Reshaping an antibody interface against a putative zinc ribbon protein

The target was a putative zinc ribbon domain-containing protein, or possibly one domain of it. Its site consisted mostly of loops, with a hydrophobic patch bordered by charged side chains. All structures and binding outcomes described here came from prediction, and none was measured.

Target sequence: MEIAHRCQSCGMPLGTGFYGSDEAEKDVSDYCRFCFQQGEFTNKDLTLEQMIQTSVDHMKKELHFSEEKAKELTQTTIPHLKRWKK

Starting antibody Fv: VH: QITLKESGPTLVKPTQTLTLTCTFSGFSMIINLVGISWIRQPPGKALEWLALIMYFDKKANNPSLKSRLTVTKDTSKNQVVLTMTNMDPVDTATYYCARVNDYATFDYWGQGTLVTVSS VL: DIQMTQSPSSLSTSVGDRVTITCRASQGISNKLAWYQQKPGKAPKLLIYEASKLQSGVASRFSGSGSGTDFTFTISSLQPEDVATYFCQQRYGLSYTFGQGTKLEIK

Predicted structure:
Amino acid sequence: MEIAHRCQSCGMPLGTGFYGSDEAEKDVSDYCRFCFQQGEFTNKDLTLEQMIQTSVDHMKKELHFSEEKAKELTQTTIPHLKRWKK
Amino acid sequence: QITLKESGPTLVKPTQTLTLTCTFSGFSMIINLVGISWIRQPPGKALEWLALIMYFDKKANNPSLKSRLTVTKDTSKNQVVLTMTNMDPVDTATYYCARVNDYATFDYWGQGTLVTVSS
Amino acid sequence: DIQMTQSPSSLSTSVGDRVTITCRASQGISNKLAWYQQKPGKAPKLLIYEASKLQSGVASRFSGSGSGTDFTFTISSLQPEDVATYFCQQRYGLSYTFGQGTKLEIK
């Protein structure tokens, strides 16, 4: 169980059952299966700003973070994920 | 002790919308990083997966039914809700909720609730 | 859509016998297969995950093997309490498909 691993697109913690897949249907441990399937991102048009906002909304609604704390955490982490960094 | 229980109507008329609630205890979706899945079984027939929702609000639906299904969660109440529109007699089945573990497999199941769709 | 074909559809055998049930996927699914036991009137119980790994608390007489498209479930020595229907289930991608089941009975 690798609960310290995070999807490099959405930032969610990954169990081995939720790894994405490449073109050959082999597990890819960098991304979750909701974000990456058959060698492609499931939402190719997703922007960094949209990903950040989705994560902020989740933290506020489901994890009960203040907007200020949610923005702080997501803005310091999401841009550094493999998908989003330059 | 991990438990899941399905609740909702046991008789639904054709065209009506079914709403079922899964109430669980002995774990937290957020703390344990797990999901809830809905599965049904028509009498004497195979199991059919309906939908799942993970603690981080990612969802998946059976593609043959996806326009009819909505799954939502209220983690503060330890509840997941399935809504299925336009019920038909062929939808008569026992409906289960189950926990989705970190291997994406259904490791704990509720007892199921029979939903009959008839006039 | 990944179809799962189980065989046999039913099986009647004796206590102590070795039982083998097979499941074939319509495409390669790696090791992303589980086996469930369902006794009459009850919910399914997870026995095997990732094709061959035994779920905690499950008796060691149950085992699974296979990868790709062909999978086998084995009961090494049938016990009276093993009367049930057994289902395979793929968990490839974001969809799940169950086999039609194998009804196991004792002579």

Binder residues carry H: for the heavy chain or L: for the light chain, and target residues have no prefix. Numbering is sequential along each chain.

In the starting model, CDR-H2 lay across Cys10, Met12, Pro13, Phe18 and Phe34, while CDR-H3 met Gly17 and Phe18. On one flank, the heavy framework reached the helix residue Glu62. On the other, the light chain engaged Glu25, Asp27 and Arg33. Each round began from the current lead, the best design so far.

The H:L33V/H:Y55Q variant of round 1, modelled in complex with the target, was seemingly a stronger binder and became the current lead. Both smaller side chains still rested on Pro13. Elsewhere, H:Phe56 reached Gly11, H:Lys58 reached Met12, and H:Thr75 gained a hydrogen bond to the Glu62 backbone. Less bulk around the rigid proline may have let neighbouring residues settle closer.

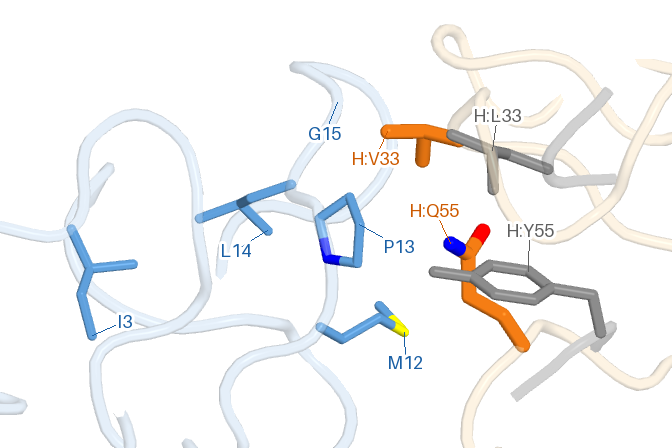
H:L33V/H:Y55Q near Met12, Pro13 and Leu14, with old side chains in gray, new ones in orange and target residues in blue. Only one of the repeated predictions is pictured each time, with dashes for its possible hydrogen bonds; the text counts only contacts that most of the models share.

Introducing H:K58W/L:L94E in round 2 sharply lowered predicted affinity and left no reliable model of the complex. H:Lys58 had lain against Cys10, Met12 and Phe34, and L:Leu94 against Arg33 and Phe34. A broad indole may not have fitted where the slender lysine did, and glutamate offered Phe34 less hydrophobic surface.

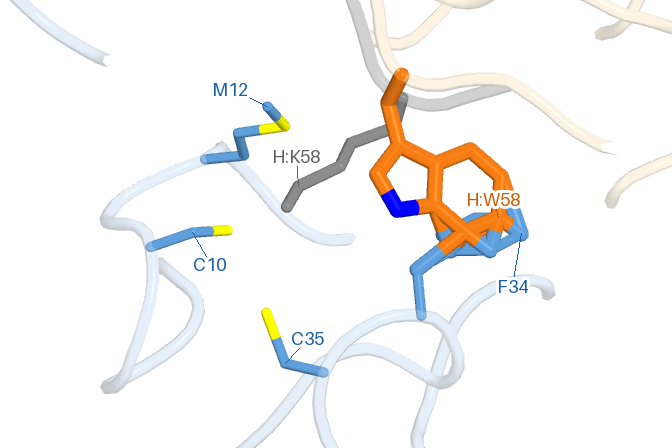
H:K58W beside Cys10, Met12, Phe34 and Cys35.

In round 3, H:K58F/L:R91Y gave a large loss of predicted affinity, and the binder could not be placed with confidence. Rings replaced both the lysine next to Phe34 and the CDR-L3 arginine that had hydrogen bonded to the Gly17 backbone. Either could have crowded a space suited to a flexible chain.

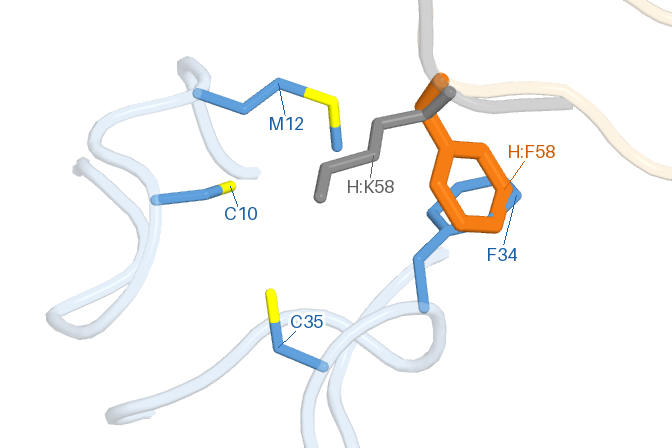
H:K58F laid onto the lead's pose, with Cys10, Met12 and Phe34.

The H:D57T/H:A104Y variant of round 4 was modelled as a far weaker binder, with no dependable pose. Removing the negative charge of H:Asp57 near Glu62 should have eased repulsion. However, H:Ala104 had sat directly against Gly17 and Phe18, where there was probably little room for tyrosine.

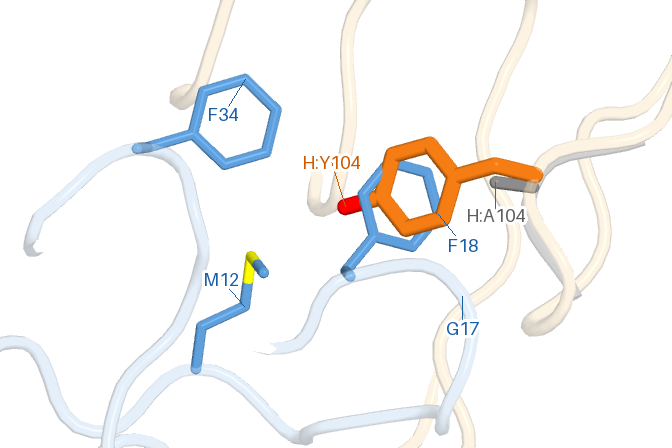
H:A104Y overlaid on the lead's pose near Gly17, Phe18 and Phe34.

Introducing H:M54N/H:D102H in round 5 greatly reduced predicted affinity and left the binding mode uncertain. H:Met54 had covered Phe18 and Phe34, a role for which short, polar asparagine seemed ill suited. H:Asp102 had made backbone-to-backbone hydrogen bonds with Thr16 and Gly17, which histidine might have disturbed by reshaping CDR-H3.

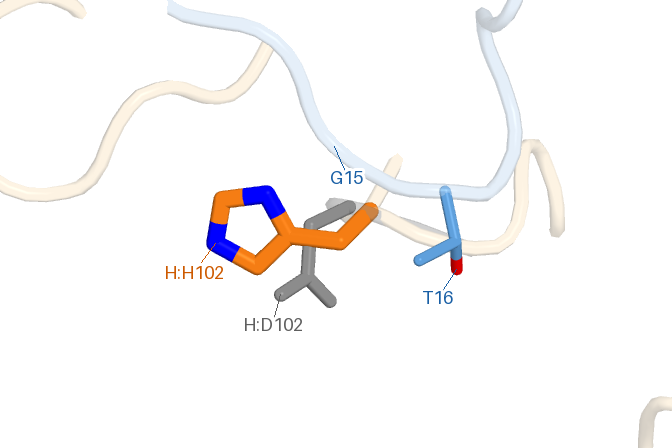
H:D102H placed on the lead's pose beside Gly15 and Thr16.

In round 6, H:A104S/L:R91T came out at about parity in predicted affinity and was not kept. Serine preserved alanine's packing against Gly17 and Phe18. L:Thr91 gave up the arginine's hold on Gly17 and bonded to Arg33 through its own backbone. New hydrogen bonds, including those from L:Lys32 and L:Glu50 to Thr16, may have compensated.

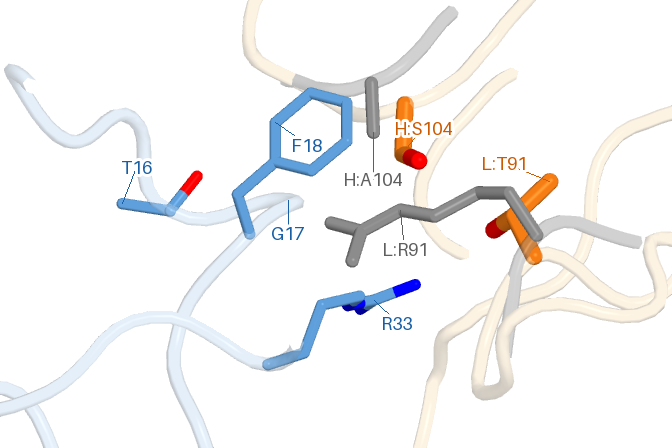
H:A104S/L:R91T with Thr16, Gly17, Phe18 and Arg33.

The L:E50R/L:L94G variant of round 7 appeared a much weaker binder in modelling, which yielded no convincing complex. L:Glu50 had only grazed Thr16, so its contacts said little about the charge reversal. Glycine removed the side chain that had covered Arg33 and Phe34, and may also have loosened CDR-L3.

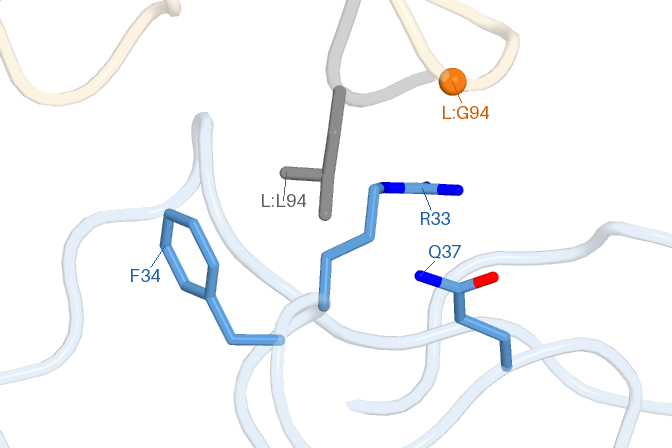
L:L94G superimposed on the lead's pose near Arg33, Phe34 and Gln37.

Introducing H:Q55Y/H:K58N in round 8 lowered predicted affinity. The restored tyrosine still met Pro13, while H:Asn58 kept Met12 and Phe34 but lost Cys10. H:Asp102 picked up Gly15. The shorter reach at H:58, the return of bulk at H:55, or both could have caused the decline.

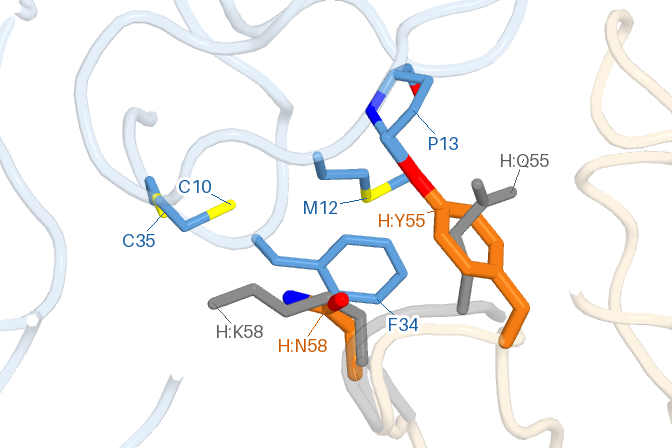
H:Q55Y/H:K58N beside Cys10, Met12, Pro13 and Phe34.

In round 9, H:D57N/H:N101Y brought a steep loss of predicted affinity, with no trustworthy placement of the binder. The first substitution neutralised the charge near Glu62, and the second enlarged a residue that had scarcely reached Phe18. These contacts did not explain the loss, though tyrosine may have distorted CDR-H3.

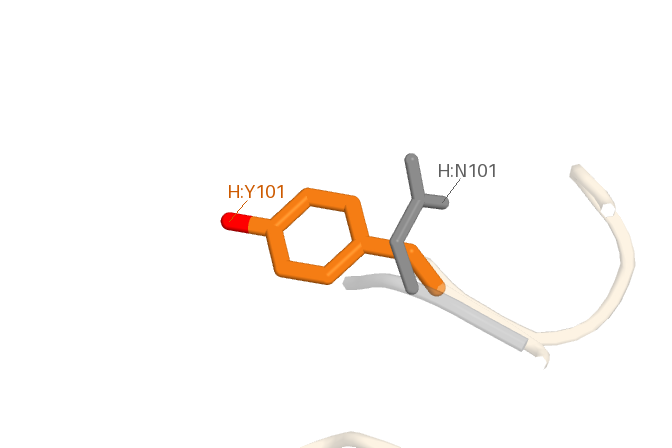
H:N101Y laid onto the lead's pose, with no target residue close enough to be drawn.

The H:D57Y/L:Y96F variant of round 10, once modelled, was seemingly no different as a binder, so the current lead stood. H:Tyr57 packed against Glu62, replacing a pairing of like charges. L:Phe96 made no steady contact where tyrosine had brushed Phe18. The effects may have been small or may have cancelled.

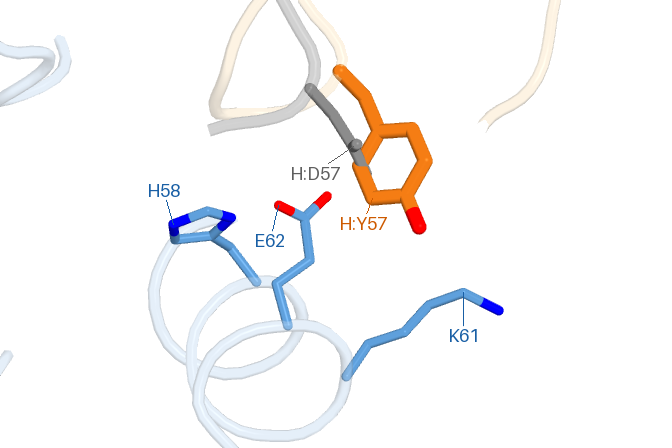
H:D57Y next to His58, Lys61 and Glu62.

Introducing H:L52N/H:Y103L in round 11 cut predicted affinity severely, and no credible pose emerged. Asparagine put a polar amide where leucine had pressed against Phe34, probably a poor exchange. H:Tyr103 had only skimmed Thr16 and Gly17, but its ring might have supported the binder's own loops.

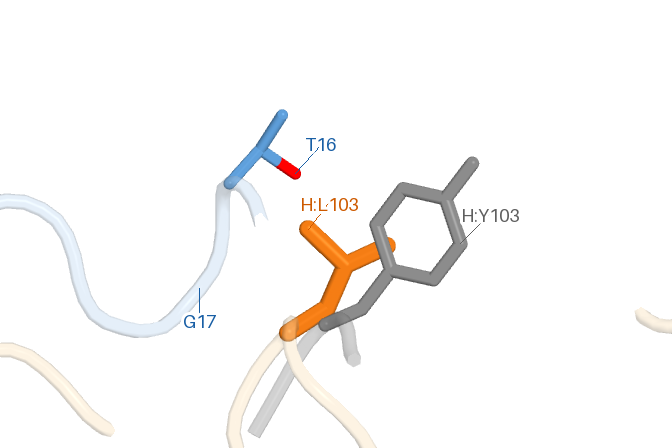
H:Y103L overlaid on the lead's pose beside Thr16 and Gly17.

In round 12, H:N101L/L:K32S produced a large predicted affinity loss and an unresolved binding mode. Serine could not reproduce the salt bridge from L:Lys32 in CDR-L1 to Asp27. H:Asn101, only marginally in touch with Phe18, was replaced too, so the salt bridge's share remained unknown.

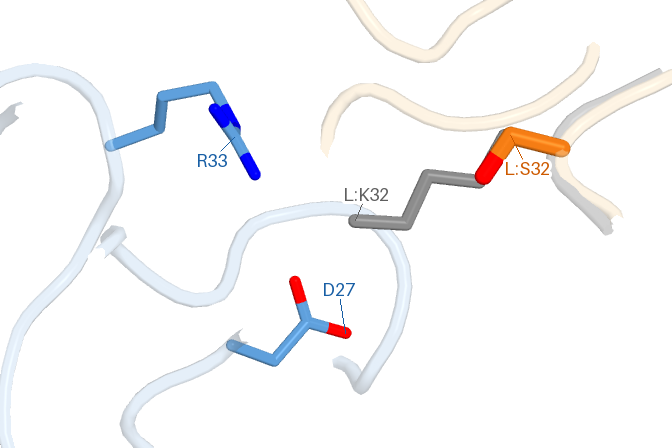
L:K32S placed on the lead's pose near Asp27 and Arg33.

The H:I30R/L:L94Y variant of round 13 was predicted to bind about as well as the current lead and was not carried forward. H:Arg30 lay against Leu63 as isoleucine had. L:Tyr94 traded Arg33 and Phe34 for a hydrogen bond to Ser21 and packing with Gln37, while L:Arg91 lost its bond to Gly17. Gains and losses apparently balanced.

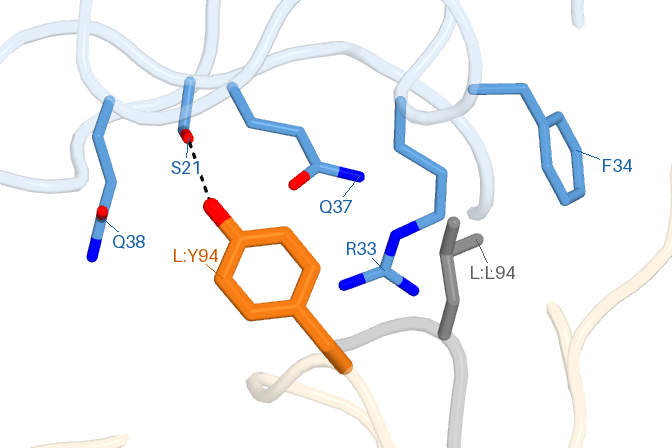
L:L94Y among Ser21, Arg33, Phe34 and Gln37.

Introducing H:N101L/H:Y103N in round 14 strongly lowered predicted affinity. Both positions kept their faint contacts, H:101 with Phe18 and H:103 with Thr16 and Gly17. Some contacts formed elsewhere, but H:Phe56 left Gly11, and H:Thr75 and L:Arg91 lost hydrogen bonds to the target backbone. Such distant effects suggested that one or both original residues helped shape the binding surface.

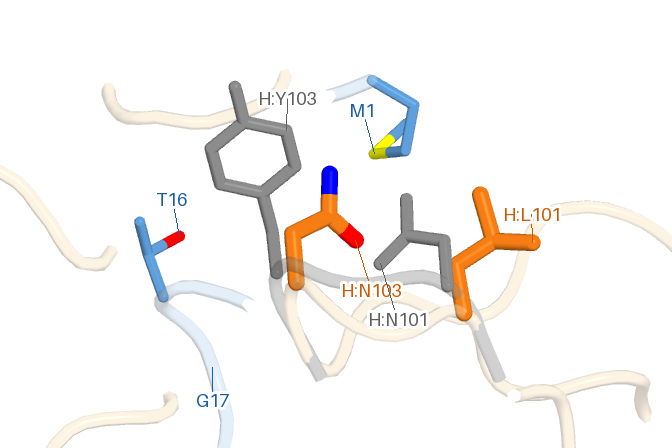
H:N101L/H:Y103N with Met1, Thr16 and Gly17.

In round 15, H:F56N/H:D57T led to a heavy loss of predicted affinity. H:Phe56 had touched Gly11, Met12 and His58, also bonding to His58 through its backbone, whereas asparagine retained only Met12. H:Thr57 packed against His58 and Glu62, but H:Ile30 lost Leu63 and H:Lys58 lost Met12. Reduced hydrophobic filling at H:56 was a plausible cause.

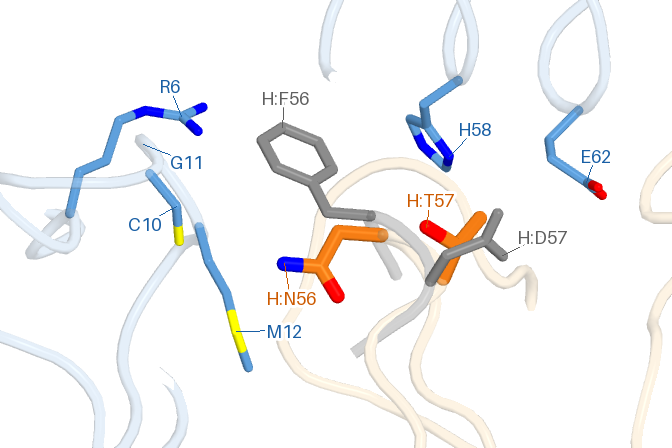
H:F56N/H:D57T near Gly11, Met12, His58 and Glu62.

The H:F56L/L:Y96W variant of round 16, modelled with the target, was seemingly a stronger binder and became the current lead. Leucine kept the phenylalanine's contacts and added Cys10. Tryptophan packed against Phe18, which tyrosine had hardly reached, and H:Leu52 also gained Phe18, although L:Arg91 lost its bond to Gly17. A snugger hydrophobic fit at either position could have explained the gain.

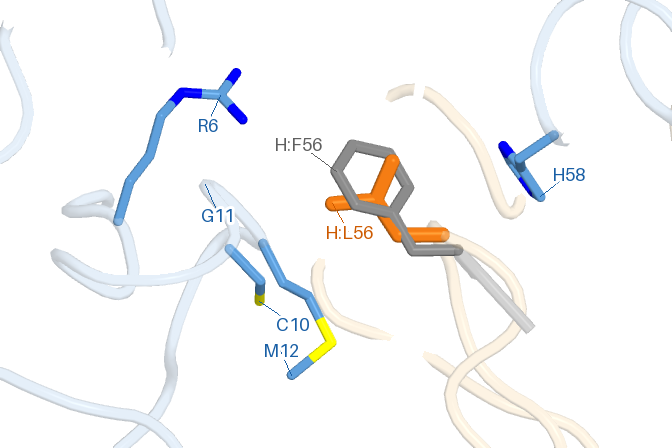
H:F56L beside Cys10, Gly11, Met12 and His58.

Introducing H:I30N/L:G93R in round 17 raised predicted affinity, and both substitutions entered the current lead. H:Asn30 stayed against Leu63. L:Arg93 exchanged glycine's backbone hydrogen bond to Arg33 for a salt bridge with Glu25, a likely benefit on this acidic flank. In addition, H:Val33 gained Phe18, H:Gln55 gained Met12, and L:Arg91 bonded to the Thr16 backbone. The close like-charge pairings of H:Asp57 with Glu62 and L:Lys32 with Arg33 disappeared.

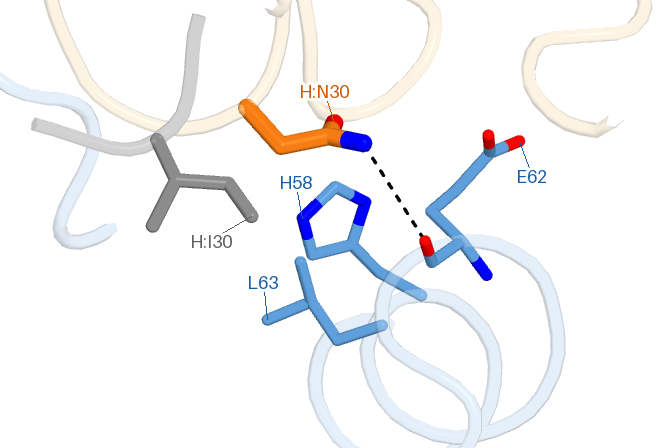
H:I30N near His58, Glu62 and Leu63.

In round 18, H:N32V/L:L94E gave a loss of predicted affinity. H:Val32 lost the asparagine's slight touch on Ile3, and L:Glu94 hardly met Arg33 despite their opposite charges. L:Arg93 gained a salt bridge to Asp27, but H:Val33 left Phe18 and L:Arg91 lost its bond to the Thr16 backbone. Leucine's packing against Arg33 may have been worth more than an exposed charge attraction.

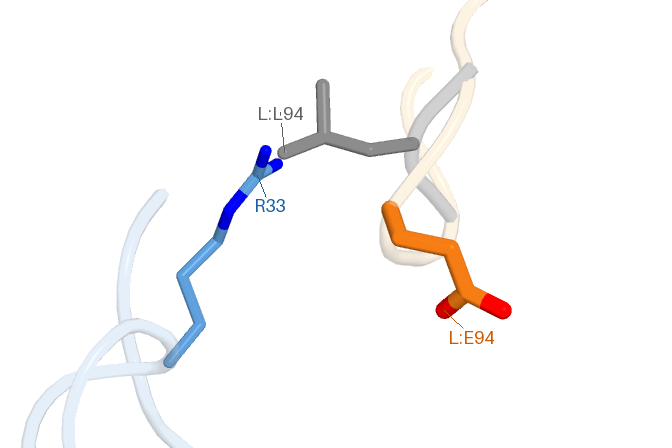
L:L94E beside Arg33.

The best design overall was the lead from round 17, which carried H:I30N/H:L33V/H:Y55Q/H:F56L/L:G93R/L:Y96W and was predicted, with a confidently modelled interface, to bind far better than the start.

Final antibody Fv: VH: QITLKESGPTLVKPTQTLTLTCTFSGFSMNINVVGISWIRQPPGKALEWLALIMQLDKKANNPSLKSRLTVTKDTSKNQVVLTMTNMDPVDTATYYCARVNDYATFDYWGQGTLVTVSS VL: DIQMTQSPSSLSTSVGDRVTITCRASQGISNKLAWYQQKPGKAPKLLIYEASKLQSGVASRFSGSGSGTDFTFTISSLQPEDVATYFCQQRYRLSWTFGQGTKLEIK

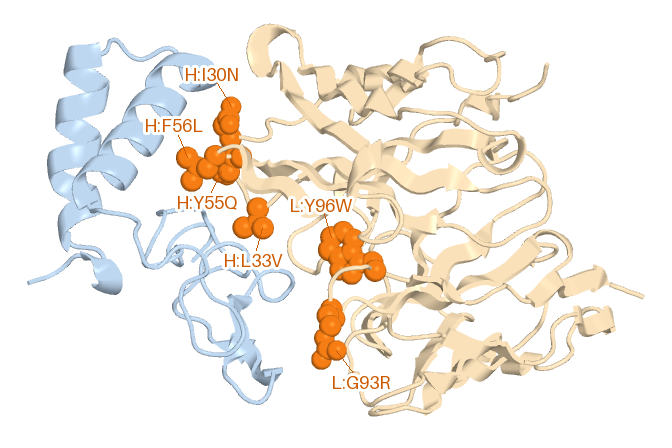
The whole final complex, with the target in pale blue, the binder in pale orange and side chains that differ from the start as orange spheres.

Because substitutions came in pairs, the preferences of single positions remained inferences. Above all, the predictions favored well-fitted hydrophobic cover for the target's loops. H:Val33, H:Met54, H:Val100 and L:Trp96 surrounded Phe18, H:Leu56 filled the space by Cys10, Met12 and His58, and the long, flexible H:Lys58 spanned Cys10 and Phe34. Moderate bulk at H:33 and H:55 suited Pro13, and a small alanine or serine at H:104 suited Gly17, next to the backbone hydrogen bonds of H:Asp102.

Around that core, the predictions favored positive side chains facing the target's acids: L:Arg93 at Glu25, L:Lys32 at Asp27 and H:Lys73 at Glu62. Position H:30 accepted varied chemistry, L:91 took arginine or threonine, and L:94 took leucine or tyrosine. The predictions disfavored designs with asparagine at H:52, H:54, H:56 or H:58, aromatic rings at H:58, H:104 or L:91, or glycine or glutamate at L:94. They also favored keeping H:Asn101 and H:Tyr103, however little those residues touched the target.